Substitutions in a minibinder against purine nucleoside phosphoramidase

The target is purine nucleoside phosphoramidase from Streptomycetaceae.

Target sequence: MAGEPQADCLFCKMVTKEIPATVVRETETTLAFRDINPQAPTHVLVIPKAHHPNAAALAAAEPQLMADILREAGEVAAGDGIDGTGYRVVFNTGAGAGQTVFHVHAHVLGGRGLNWPPG

Starting binder: SDEEELQFFIEKLGDPEAAERLFNLLKRNGGNMFLFMQQVEYLVEVYGVEIAKPFVKQAEQQLRKRQ

This is the structural model for those sequences.
Amino acid sequence: MAGEPQADCLFCKMVTKEIPATVVRETETTLAFRDINPQAPTHVLVIPKAHHPNAAALAAAEPQLMADILREAGEVAAGDGIDGTGYRVVFNTGAGAGQTVFHVHAHVLGGRGLNWPPG
Amino acid sequence: SDEEELQFFIEKLGDPEAAERLFNLLKRNGGNMFLFMQQVEYLVEVYGVEIAKPFVKQAEQQLRKRQ
């Protein structure tokens, strides 16, 4: 059942347009939309349309889709004018790392200085 | 405190049994209770409780699985 939509998944509902999202980019296999609680001037989530719980699972099941996610993150950065000044791509895996939606998503963060520690 | 956070979850979700189950699952998984509470609040604010409830249900289901 890997990759199939999940009825209670917030991001699967955004893919089907049941829940509105501020979409930045969309491809046949991916969706990029603005985080509703942005932590930086650019804070965009890039997701596969297929449901996978985390980055490791996506990479194991569909490696090309993982590459597509990273490519789309770069396009988001370019579209927001931050590809030259820099941006961070973050995948949180598991509750201890702050994952709250268990549909894999890359956070694209930028438009301000980003510091260490990362969290 | 943990007790105050749990009470807040109960008030926001309107389902004390579900709130307590989720709270215990977060603790077991090393999750940040404040972070999850913040996400629930934002979902309720932006989309309403009918969207936030399935989100909590999915989180509960996933947290019961070993990640």

All structures and binding outcomes here are computational predictions, and none has been measured.

Q: What does L35P, in the binder's third helix, do to the starting design?

A: It is predicted to impair binding severely. L35 rests against target G98, whereas the proline design has no reliable placement. Proline lacks a backbone amide hydrogen and probably disturbs the helix.

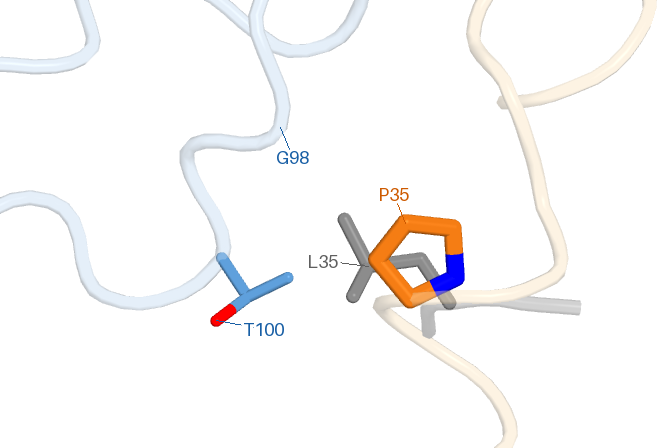
L35P overlaid on the earlier pose, with the old side chain gray, the new one orange and target G98 and T100 blue. These views use one predicted model apiece and draw its polar contacts as dashes; the text goes by what most predictions agree on, which may be fewer bonds.

Q: How does P54E, in the fourth helix, fare?

A: Predicted affinity increases, making this the running best. Proline lay against target D8, while glutamate forms a salt bridge with target K13, and binder F55 gains contact with target L10. Both charge pairing and removing a helical proline may contribute.

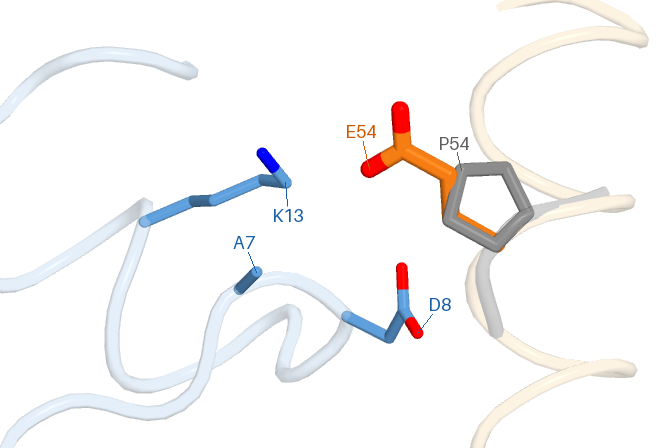
P54E with target A7, D8 and K13.

Q: What happens when Q39R/F55Y is added?

A: The design scores about level with the running best and is not kept. Binder Q39 only grazed target T100 and V101, while arginine hydrogen-bonds to T100. Binder Y55 gains a hydrogen bond to the T100 backbone but loses V101. Binder Y42 also loses target N37, possibly offsetting the gains.

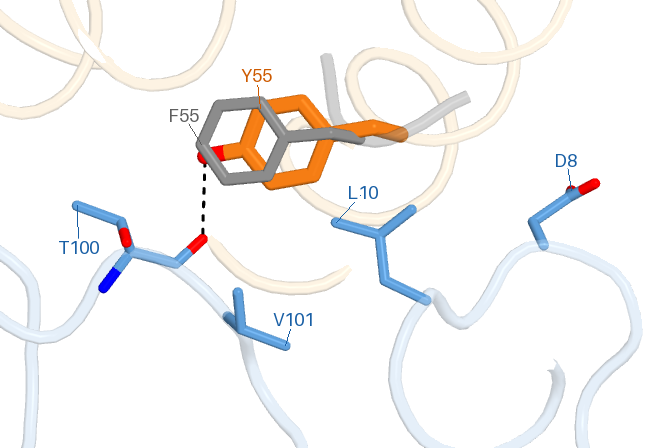
F55Y with target D8, L10, T100 and V101.

Q: And E54H?

A: It comes out far behind in the prediction. No dependable complex replaces the one with the salt bridge to target K13. Histidine's mostly neutral ring may fit poorly beside that lysine.

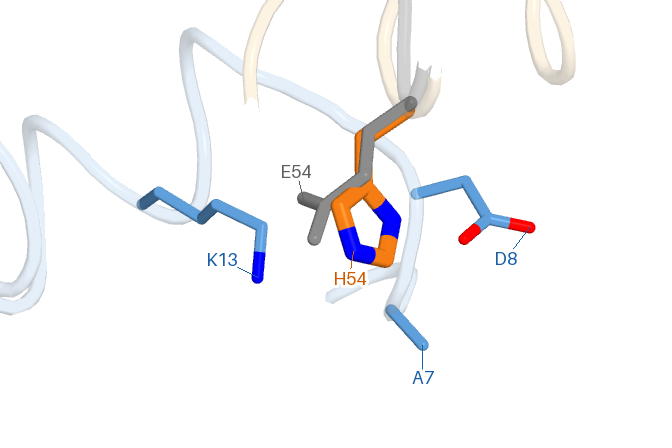
E54H on the earlier pose, with target A7, D8 and K13.

Q: What follows from A59K, in the fourth helix?

A: Predicted affinity decreases sharply. The alanine just brushes target F102, and with lysine the binder cannot be placed confidently. A long, charged side chain may lack room beside this aromatic ring.

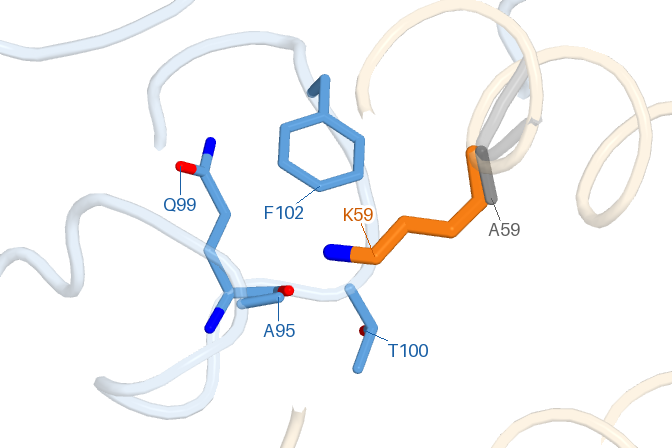
A59K on the earlier pose, with target A95, Q99, T100 and F102.

Q: What does Q39R do alone?

A: It scores below the running best. Arginine trades glutamine's faint contacts for a salt bridge with target D35, while binder F55 loses target L10. The new charge pair apparently fails to repay the lost packing.

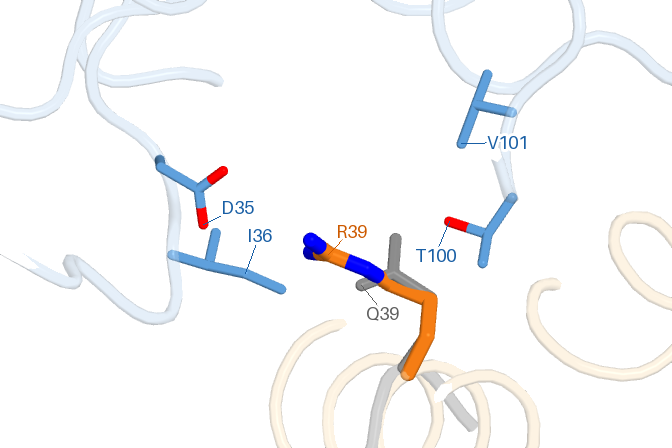
Q39R with target D35, I36, T100 and V101.

Q: How about Q39A, at the same third-helix position?

A: It is predicted to be very harmful, leaving no convincing binding arrangement. Glutamine's light contacts with target T100 and V101 do not explain so large a loss.

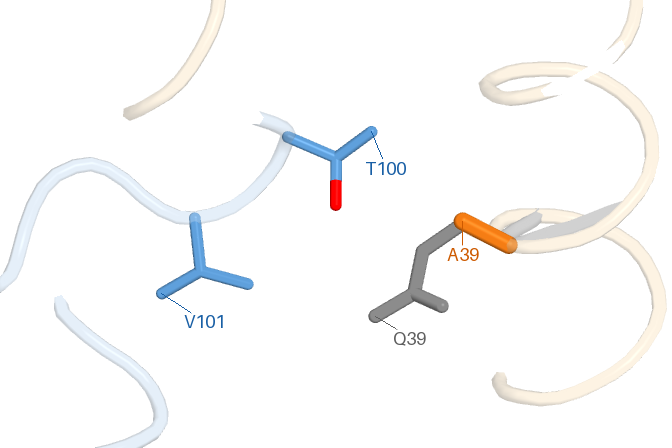
Q39A on the earlier pose, with target T100 and V101.

Q: Where does Q61R, in the fourth helix, rank?

A: It comes out ahead in the prediction and joins P54E in the running best. Glutamine hardly reached target D8, but the longer, positive arginine forms a salt bridge with it and hydrogen-bonds to target Q6. This seems to outweigh the salt bridges lost by binder E54 and K57.

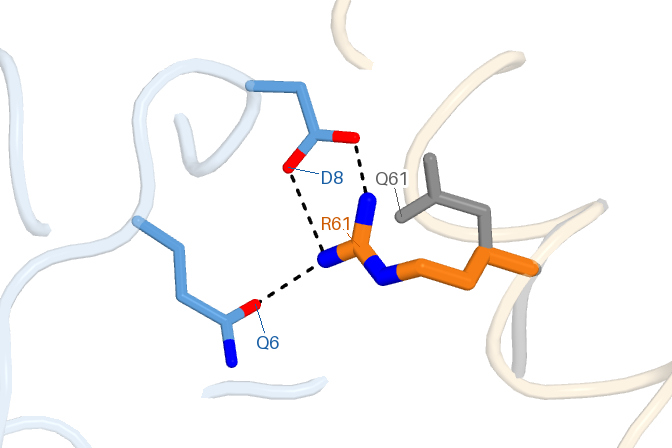
Q61R with target Q6 and D8.

Q: What is the effect of K57E, one turn away?

A: The design scores far below the running best. Lysine lay against target D8, which glutamate scarcely contacts. Repulsion between the two acids is a likely cause, even though binder E54 regains its bridge to target K13.

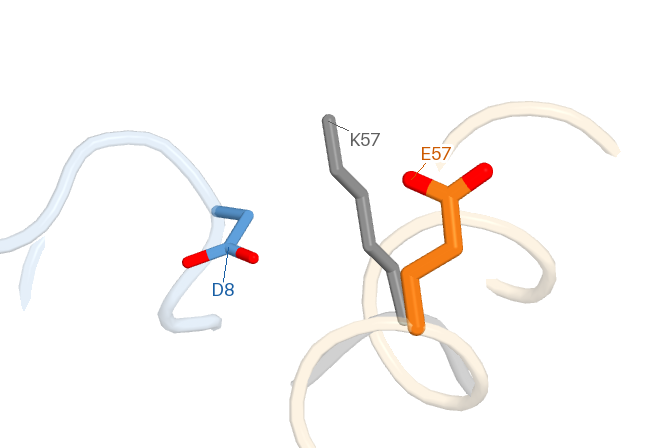
K57E with target D8.

Q: How does the pair E54K/A59T do?

A: It is predicted to impair binding greatly. Binder E54 touched target D8 and K13, and binder A59 touched target F102, but the new design has no trustworthy placement. Lysine may repel K13 and threonine may crowd F102, though their effects cannot be separated.

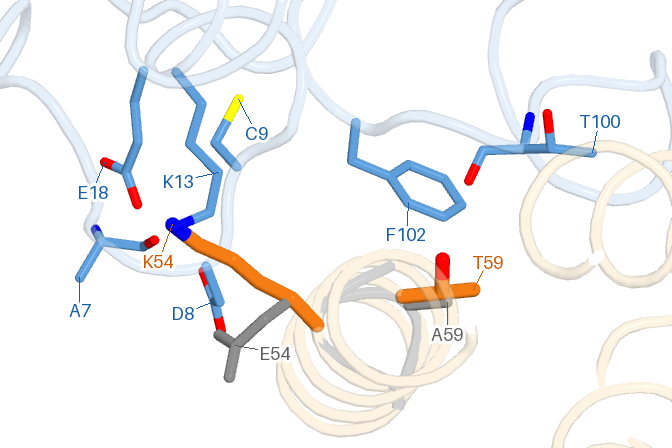
E54K/A59T on the earlier pose, with target residues including D8, K13 and F102.

Q: And N32R/F36A?

A: Predicted affinity decreases steeply, and the complex becomes uncertain. Binder N32, in a loop, skimmed target A95, while binder F36, in the third helix, leaned on target T100. Losing the ring, adding a bulky charge or both could be responsible.

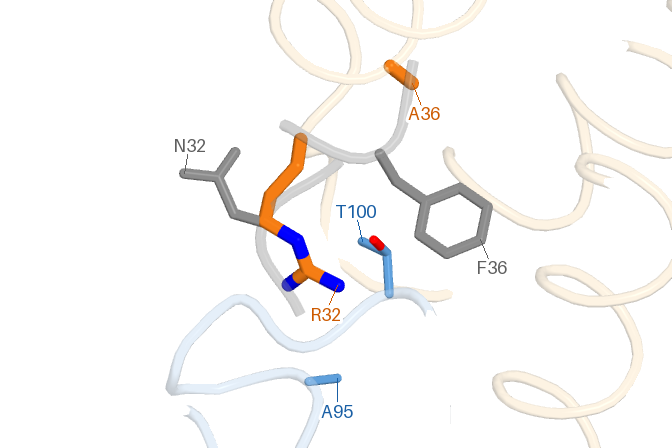
N32R/F36A with target A95 and T100.

Q: What does Y42R change in the third helix?

A: It is predicted to improve binding and is carried forward. Tyrosine touched and hydrogen-bonded to target N37. Arginine lies along target I36 and N37 and hydrogen-bonds to the I36 backbone. Its flexible stem and hydrogen-donating tip may suit this loop better.

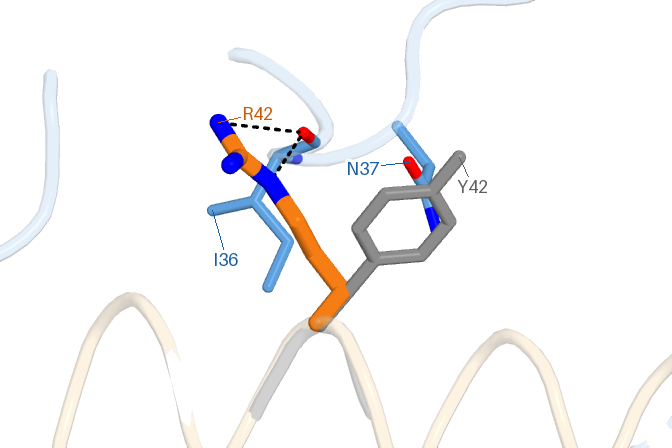
Y42R with target I36 and N37.

Q: How does Q58Y, in the fourth helix, compare?

A: It falls far behind in the prediction. Glutamine nestles among target D8, C9 and F102 and hydrogen-bonds to the F102 backbone. Tyrosine yields no reliable complex, perhaps because its ring cannot fit there and reproduce that bond.

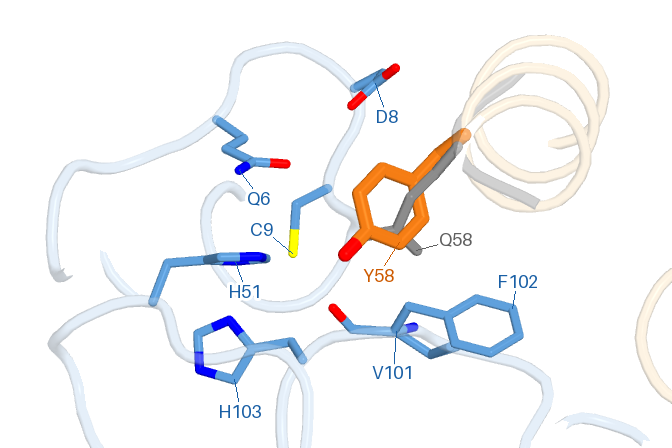
Q58Y on the earlier pose, with target residues including D8, C9 and F102.

Q: What comes of F36A/E54D?

A: The pair is predicted to be harmful. Aspartate keeps glutamate's contact with target K13, adds a salt bridge to it and touches target D8. However, alanine barely reaches target T100, and binder Q58 loses D8. Lost aromatic packing is a plausible cause, but neither substitution is tested alone.

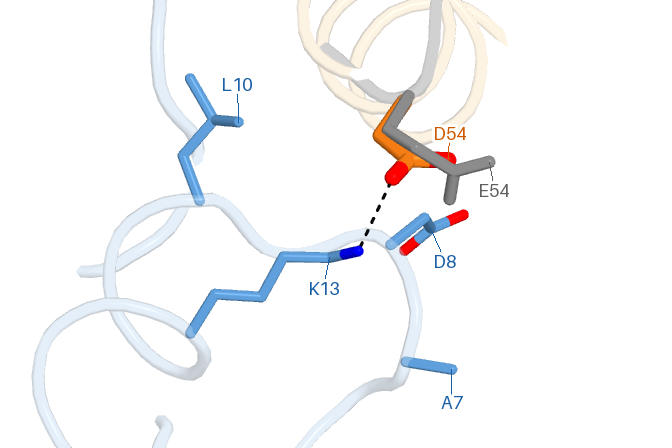
E54D with target A7, D8, L10 and K13.

Q: And G31A/E54I?

A: This design scores above the running best and replaces it. In the binder's loop, alanine settles against target A95, which glycine only grazed. Isoleucine contacts target D8 and L10 as well as K13, and binder F36 gains target A95 and F102. Broader nonpolar packing may explain the gain, which belongs to the pair.

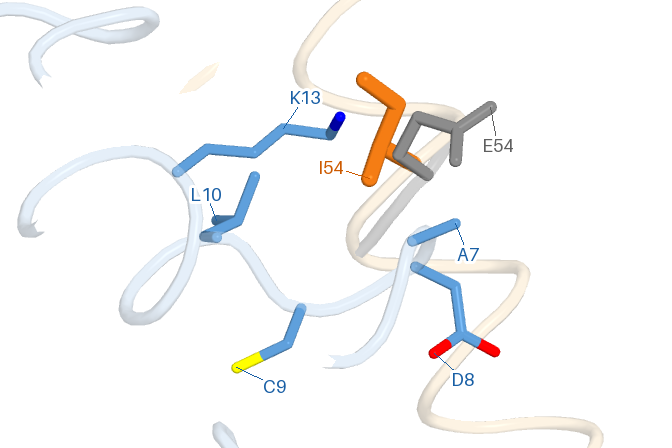
E54I with target A7, D8, C9, L10 and K13.

Q: What does R61H do?

A: It is predicted to be strongly harmful. The hydrogen bond to target Q6 and salt bridge with target D8 vanish, and histidine makes no lasting contact. It is probably too short and too weakly charged to replace arginine.

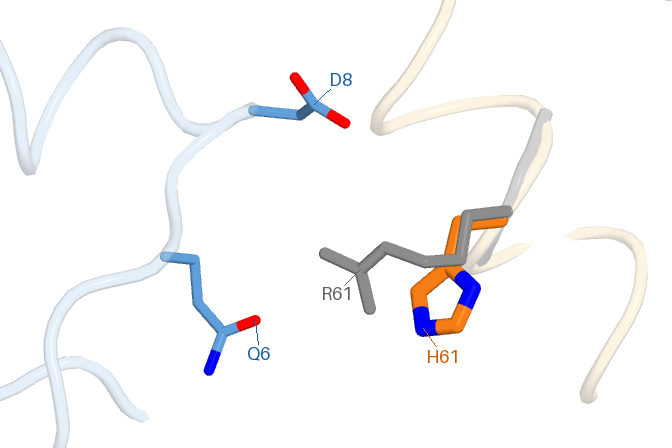
R61H with target Q6 and D8.

The best design overall carries G31A/Y42R/P54I/Q61R relative to the start. It scores far above the starting binder, with a confidently predicted interface.

Final binder: SDEEELQFFIEKLGDPEAAERLFNLLKRNGANMFLFMQQVERLVEVYGVEIAKIFVKQAERQLRKRQ

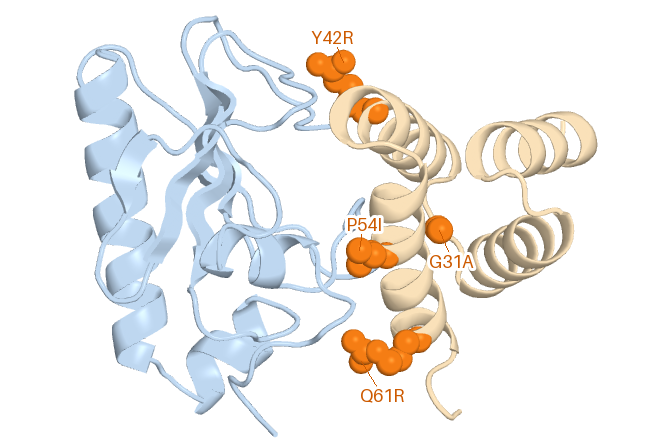
The final complex, with the target pale blue, the binder pale orange and side chains that differ from the start as orange spheres.

The predictions favor a binder that meets target D8 with positive side chains, K57 and R61, and hydrogen-bonds to the target backbone through R42, Y47 and Q58. They also favor nonpolar packing: binder I54 and F55 at target L10, binder Y47 and I51 at target I19, and binder A31, L35 and F36 along the target loop from A95 to F102. The support for A31 and I54 is joint.

Glutamine is the preferred residue among those tried at binder positions 39 and 58, as is a small alanine at 59. The predictions argue against proline at 35, an acid at 57, a large ring at 58, lysine at 59 and histidine at 54 or 61. They also suggest that a new salt bridge may not pay off when it costs existing packing.